Side-chain swaps in a minibinder against glycine cleavage system H protein

The target was the glycine cleavage system H protein from Deinococcus geothermalis. The site was a patch of strands carrying valines, a tyrosine and acidic side chains, bordered by a loop and a short helical stretch.

Target sequence: MQTPPELKYAPSHEWLAPDGTVGISDFAQDQLGDVVYVELPEVGRVVTAGETVAVVESVKTASDIYAPASGTIVAVNEQLSGSPELVNQSPYTDGWLFRLDVTEESGELMDAEAYAAANG

The starting binder, a helical design of 79 residues: HLSPAEYFARMARKFVNDMERDGANPEILEEAKSLLRKIERLAREVLAERSVRRAKEKERQLIEAFRALLRLIFLNNAQ

Structure prediction before any mutation:
């Protein structure tokens, strides 16, 4: 299980990068199985930490994706429309979901060590 | 690689073929085949549409049909 040390992690398995980029962890993509559809938010949407902002679906299950921070959606990964498998293949790089202009992080975010301990 | 419309059509075909091969519930499979025909038609319409606005509307319908197919797969797996 990969847990890049530069990211912060929510208990619901979203990661947040210093630049505001959000995705799901290697643990989460493994639990979901092969991702076949991703519903992404509209750019410009203002969100509150903990709010449902995306959905990731596999043939096995569907998972709500919660904002790990309050802020404004400034970008979404348009590649996922035709290549949702990137979420499985590269969850921390090409498989990113959306980017926030963050105003306030969730109080529940963990560093990589705490996250790995909680899920290991 | 594939446009979203091409991706949805290809994956829908694969899912229905897998359901049939694996002996899915016959009533669910029939409904899935009906959705597949709709998905393949909508995908062709999206790809042929010259208007950005009309293509987006057709794409919304395509996505709705694709997600309905996913719900049938979930229902079949729950049996």
């Amino acid at each position: 299980m990969q847990t890049p040390p530069e990211l912060k992690y929510a208990p619901s398995h979203e990661w947040l990068a210093p630049d505001g980029t959000v995705g799901i962890s290697d643990f989460a993509q493994d639990q979901l199985g092969d991702v076949v559809y991703v519903e992404l938010p509209e750019v410009g949407r203002v969100v509150t930490a903990g709010e449902t902002v995306a959905v990731v679906e596999s043939v096995k299950t569907a998972s709500d994706i919660y904002a790990p921070a309050s802020g404004t959606i400034v970008a979404v990964n348009e590649q996922l429309s035709g290549s949702p498998e990137l979420v499985n293949q590269s969850p921390y790089t090409d498989g990113w979901l959306f980017r926030l202009d963050v105003t306030e992080e969730s109080g529940e975010l963990m560093d990589a060590e705490a996250y790995a301990a909680a899920n290991g | 690689h594939l446009s979203p419309a091409e991706y949805f059509a290809r994956m829908a075909r694969k899912f229905v073929n897998d359901m049939e091969r694996d002996g899915a519930n016959p009533e669910i499979l029939e409904e899935a085949k009906s959705l597949l025909r709709k998905i393949e038609r909508l995908a062709r319409e999206v790809l042929a549409e010259r208007s950005v606005r009309r293509a987006k509307e057709k794409e919304r319908q395509l996505i709705e049909a694709f997600r309905a197919l996913l719900r049938l797969i979930f229902l079949n797996n729950a049996q």

All structures and binding effects described here were computed, not measured. In the starting model, the binder met the site with helices 1 and 3. Each mutant was made from the best design so far and compared with it.

The first mutant combined Phe66Ile and Phe74Asn, both in helix 3. Phe66 had only grazed target Val36 and Tyr37, while Phe74 had rested on target Val59 and Thr61. Built from the starting design, it was predicted to be by far the weaker binder. No reliable placement on the target emerged. A short asparagine may have given up the ring's packing without reaching anything else, though either swap could have been responsible.

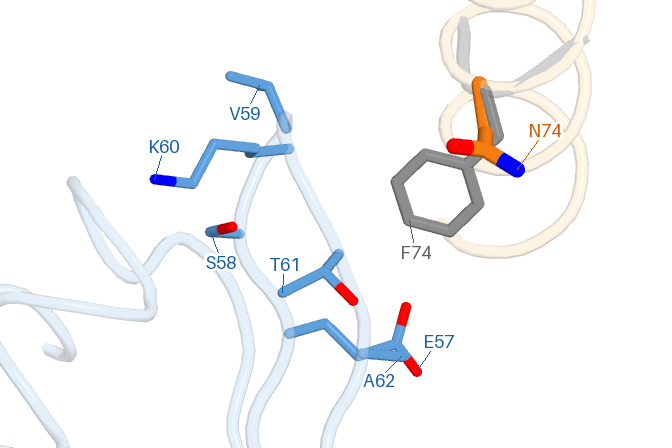
Phe74Asn laid onto the earlier pose near target Glu57, Val59 and Thr61, with the old side chain gray, the new one orange and target residues blue. Only one of the repeated predictions is pictured each time, with dashes for its possible hydrogen bonds; the description keeps to bonds found in a majority of the models.

Next, Phe74Asn was paired with Leu70Trp, one turn away on helix 3, where Leu70 had lain against target Val36 and Glu57. Predicted engagement of the target was greatly reduced. The binding mode was again uncertain. A bulky tryptophan might have crowded the middle of the interface, but the shared Phe74Asn could have explained both results.

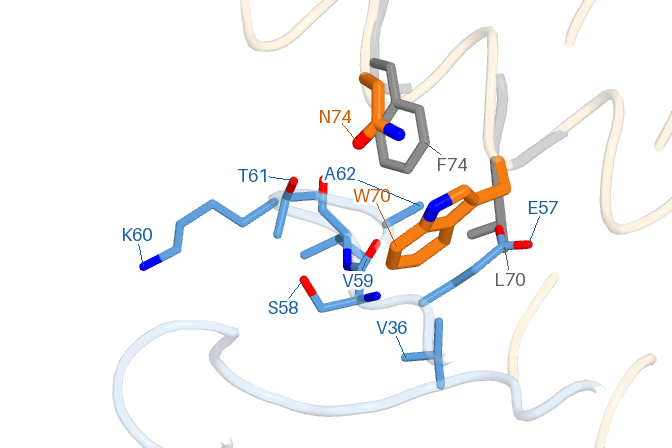
Leu70Trp and Phe74Asn superimposed on the earlier pose, with target Val36, Glu57, Val59 and Thr61.

Phe66Tyr and Arg67Ile changed neighbors in helix 3. Beside the lightly engaged Phe66, Arg67 had leaned on target Tyr37 and formed salt bridges with target Glu39 and Glu57. Computed affinity showed a steep decline from the starting design. There was no dependable pose to inspect, but isoleucine cannot pair with carboxylates, so the lost charge was a plausible cause.

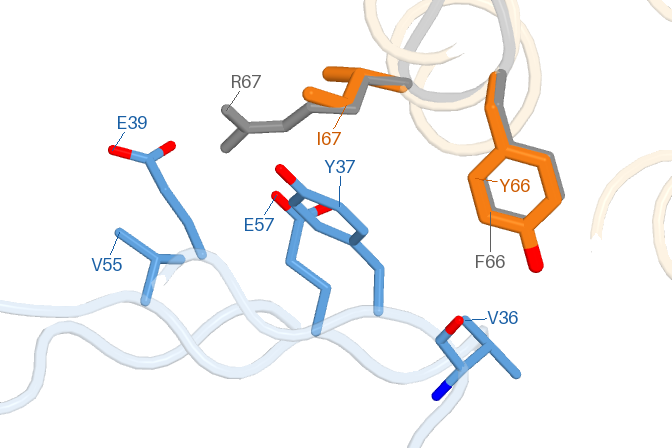
Arg67Ile and Phe66Tyr laid onto the earlier pose, with target Val36, Tyr37, Glu39 and Glu57.

Leu2Tyr and Phe8His came next. Leu2, in the binder's opening loop, had brushed target Gly82, and Phe8 in helix 1 had packed against target Tyr37. The upshot was that predicted binding deteriorated. The model did not settle on a clear arrangement. Histidine, smaller and more polar than phenylalanine, may have covered the target's tyrosine less well, though its effect could not be separated from that of Leu2Tyr.

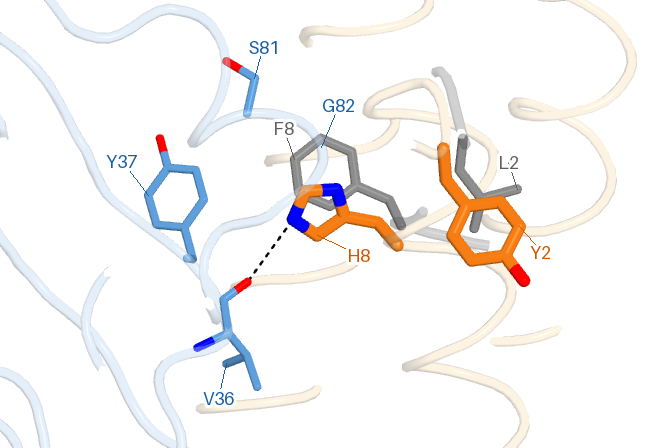
Phe8His and Leu2Tyr with target Val36, Tyr37, Ser81 and Gly82.

Another mutant joined Arg67Ala, at the salt-bridging position, to Asn77Leu near the end of helix 3, where the asparagine had just reached target Val59. In the modelled complex, it bound far less favorably than the starting design, which remained the best so far. Its contacts could not be trusted, but alanine presumably left the target's glutamates without a partner.

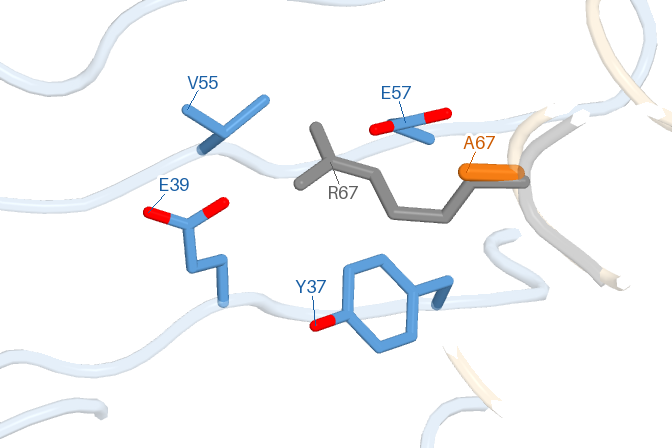
Arg67Ala placed on the earlier pose beside target Tyr37, Glu39, Val55 and Glu57.

Leu2Ser was then tried with Val52Ala. Leu2 had only its faint touch on target Gly82, and Val52 in helix 3 had no lasting contact. This mutant was predicted to be the stronger binder, and both swaps were carried forward. Neither new residue held a steady contact with the target, so the contacts did not explain the gain.

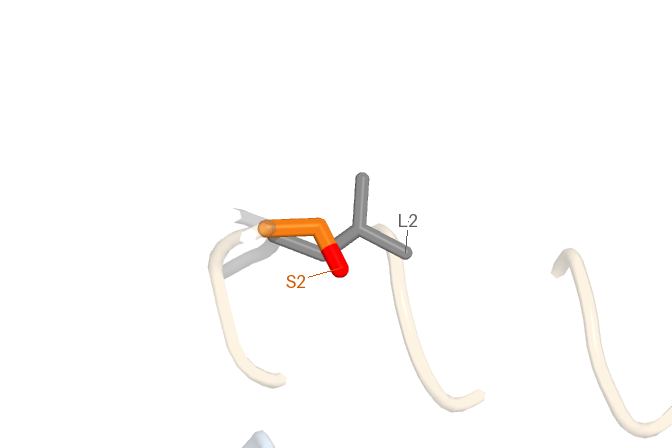
Leu2Ser, with no target residue near enough to be drawn.

Met11Trp and Arg67Phe followed. Met11 in helix 1 had made no consistent contact, whereas Arg67 had engaged target Tyr37, Glu39 and Glu57. Modelled engagement fell sharply relative to the best design so far. No convincing pose was found. An aromatic ring could in principle pack on a tyrosine, but it probably could not replace the salt bridges, and the added bulk at position 11 may also have hurt.

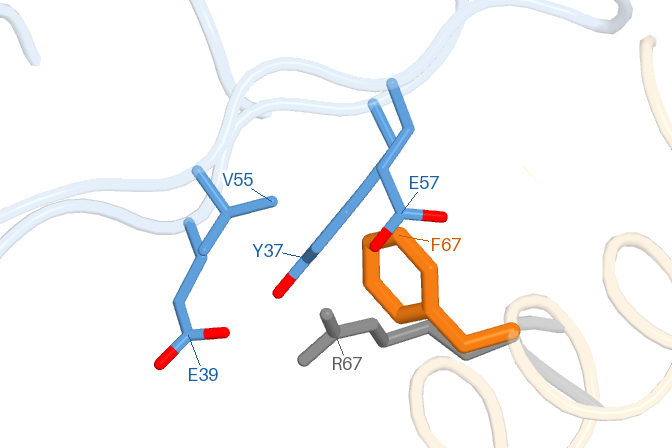
Arg67Phe overlaid on the earlier pose, with target Tyr37, Glu39, Val55 and Glu57.

The next pair was Glu64Ala and Phe74Arg, both in helix 3. Glu64 had no regular partner on the target, and Phe74 at this stage lay across target Val59, Lys60 and Thr61. Predicted affinity showed a large improvement, and both swaps were kept. Arg74 formed a salt bridge with target Glu57, hydrogen-bonded to the backbone of target Ser58 and Thr61, and still packed against Lys60 and Thr61. Arginine likely suited this spot because its long stem preserved packing while its charged tip reached polar groups that phenylalanine could not satisfy and asparagine was perhaps too short for. Ala64 stayed out of the interface, although removing a negative charge from a binder facing an acidic site may have helped too.

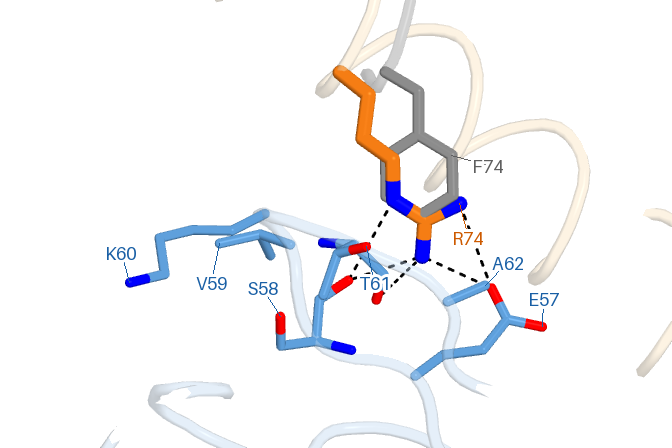
Phe74Arg beside the target stretch from Glu57 to Ala62.

Tyr7Leu and Phe66Val were made on that design. Tyr7 in helix 1 had hydrogen-bonded to the backbone of target Val36 and nestled against target Gly82 and Pro84, while Phe66 had skimmed target Val36 and Tyr37. In the computed complex, the mutant bound much less favorably. Leu7 kept the packing but lost the hydrogen bond, and Val66 fell out of contact. Binder Met11, Arg67 and Leu70 picked up packing on target Val36, Glu57 and Val59, respectively, which apparently could not make up for the missing hydrogen bond, the missing rings, or both.

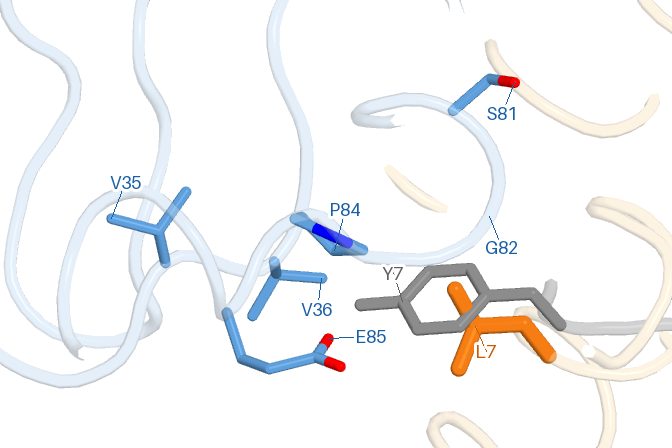
Tyr7Leu with target Val36, Gly82 and Pro84.

Phe8Met and Arg67Glu changed residues that had both touched target Tyr37, with Arg67 also bridging to the glutamates. Set against the best design so far, this mutant was predicted to be a much weaker binder. Met8 lost steady contact. Glu67 still lay on Tyr37 but put a negative charge close to target Glu39 and Glu57, and binder Arg74 lost its hydrogen bond to the backbone of target Thr61. Repulsion was a likely contributor, consistent with the poor showing of the other mutants lacking a positive charge at position 67.

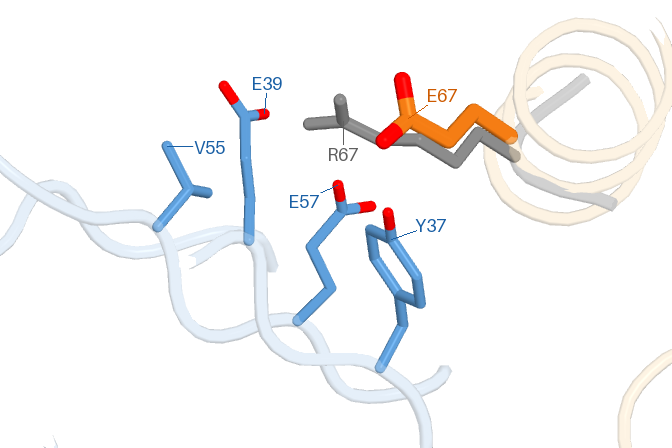
Arg67Glu with target Tyr37, Glu39, Val55 and Glu57.

His1Ser was combined with Phe15Leu. His1, at the binder's tip, had made glancing contact with target Ser83, and Phe15 in helix 1 had covered target Val36 and Val59. Predicted engagement improved, and this became the best design so far. Ser1 touched Ser83 just as lightly. Leu15 kept only Val59, while binder Met11 and Phe66 now packed against Val36. The smaller leucine may have let its neighbors settle onto the strand, although neither swap was tested alone.

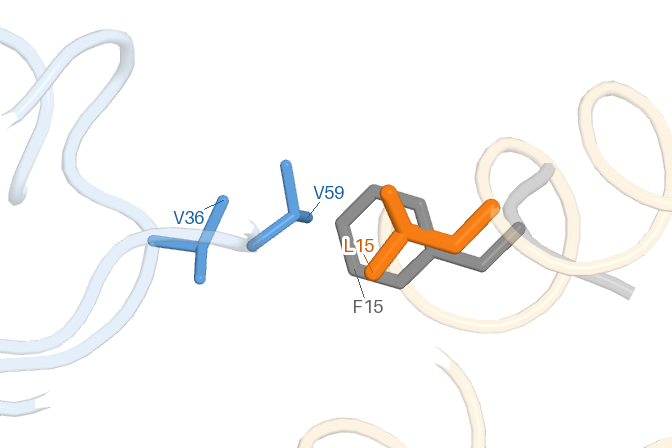
Phe15Leu with target Val36 and Val59.

Asn17Asp in helix 1 and Glu31Gln in helix 2 altered residues with no persistent target contact. Computed affinity showed no real departure from the best design so far, and the swaps were not kept. The new side chains also stayed clear of the target, which probably explained the indifference.

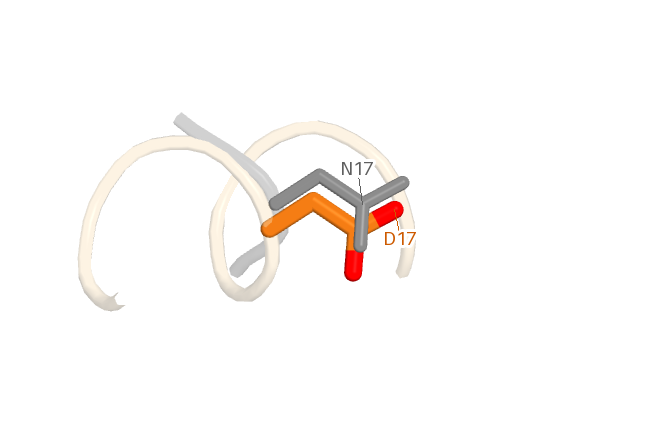
Asn17Asp, with no target residue close enough to show.

Tyr7Val and Leu15Met both fell in helix 1. Tyr7 had retained its hydrogen bond to target Val36 and its packing on Gly82 and Pro84, and Leu15 had sat on target Val59. Here predicted binding deteriorated badly. Val7 reached only Gly82, while Met15 still met Val59. Binder Leu70 gained contact with that valine as Ile73 lost it. Since position 15 kept its partner, the shortened side chain at position 7 was the likelier cause.

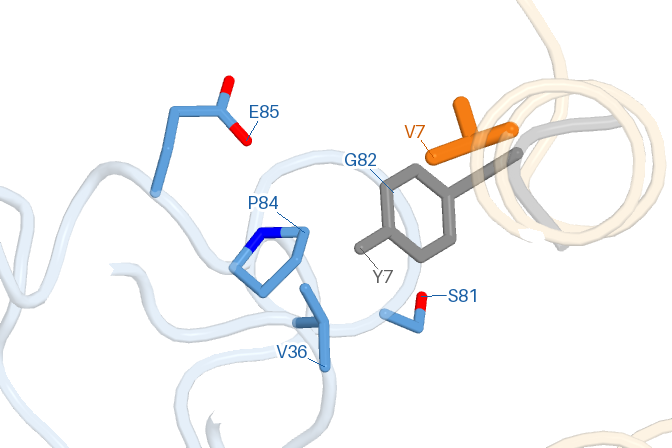
Tyr7Val with target Val36, Gly82 and Pro84.

Tyr7Trp was tried with Phe66Ser. Tyr7 had spanned target Val36, Gly82 and Pro84, and Phe66 by now packed against target Val36 and Tyr37. In the model, this mutant bound far less favorably than the best design so far. Trp7 kept the backbone hydrogen bond and the Pro84 contact but lost Gly82, and Ser66 no longer engaged the target. The hydrogen bond was thus not enough by itself. The cost may have come from the tryptophan's different shape, the loss of hydrophobic bulk at position 66, or both.

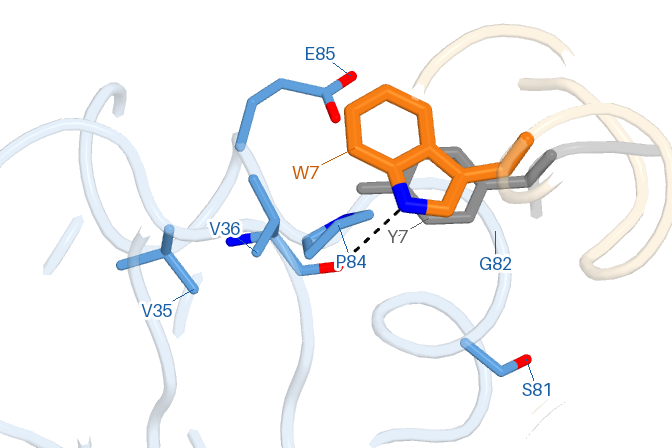
Tyr7Trp with target Val36, Gly82 and Pro84.

Asn17Asp appeared again, this time with Ser34Glu in helix 2. Neither original residue had a stable contact with the target. The mutant was predicted to be neither appreciably stronger nor weaker, and the best design so far stayed in place. Both acids remained outside the interface, presumably too far from the target's glutamates to matter.

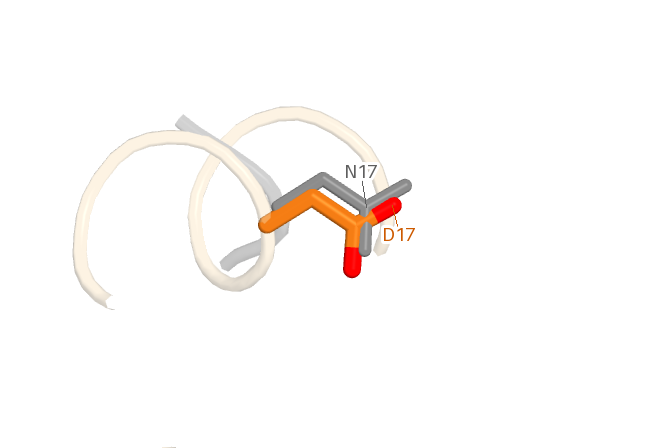
Asn17Asp, with no target residue within drawing distance.

Ser2Leu, which restored the original loop residue, was paired with Arg37Glu in helix 2. Ser2 had been brushing target Gly82 in this design, and Arg37 had no steady contact. Predicted engagement was comparable to the best design so far, and neither swap was adopted. Leu2 touched Gly82 just as faintly, and Glu37 stayed off the target. This cast doubt on Leu2Ser alone as the source of the earlier gain with Val52Ala.

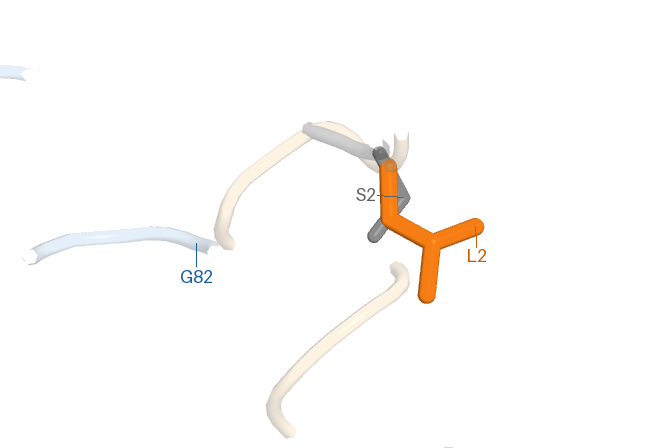
Ser2Leu beside target Gly82.

The best design overall carried His1Ser, Leu2Ser, Phe15Leu, Val52Ala, Glu64Ala and Phe74Arg. It was predicted to bind far better than the start, with a confidently modelled interface.

Final sequence: SSSPAEYFARMARKLVNDMERDGANPEILEEAKSLLRKIERLAREVLAERSARRAKEKERQLIAAFRALLRLIRLNNAQ

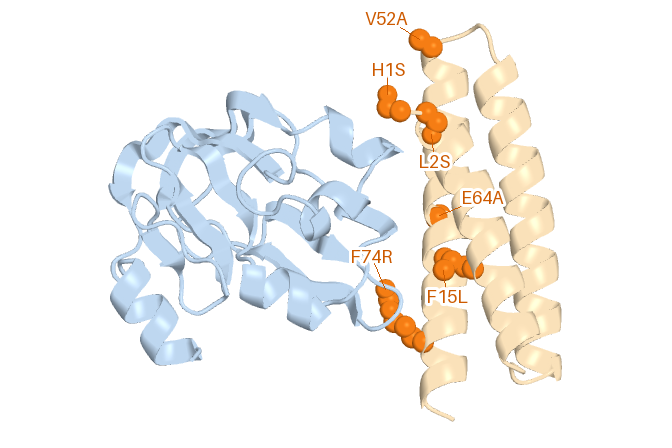
The whole final complex, with the target pale blue, the binder pale orange and side chains that differ from the start as orange spheres.

Because the swaps came in pairs, preferences at single positions remained inferences. On helix 3, the predictions favored arginine at binder positions 67 and 74, the first pairing with target Glu39 and Glu57, the second with Glu57 and the nearby backbone. On helix 1, they favored tyrosine at position 7, which reached the backbone of target Val36 while packing against Gly82 and Pro84, with binder Pro4 alongside on target Ser81.

Around those polar contacts, the predictions favored a well-fitted hydrophobic face over target Val36, Tyr37 and Val59. That meant phenylalanine at binder positions 8 and 66 and leucine at 15 and 70, supported by Met11, Ile63 and Ile73. The swaps at position 17 and on helix 2 made little predicted difference. The changes to avoid, judging by the mutants predicted to bind worse, were a neutral or acidic residue at 67, a short polar one at 74, tryptophan at 11 or 70, and replacement of Tyr7, Phe8 or Phe66.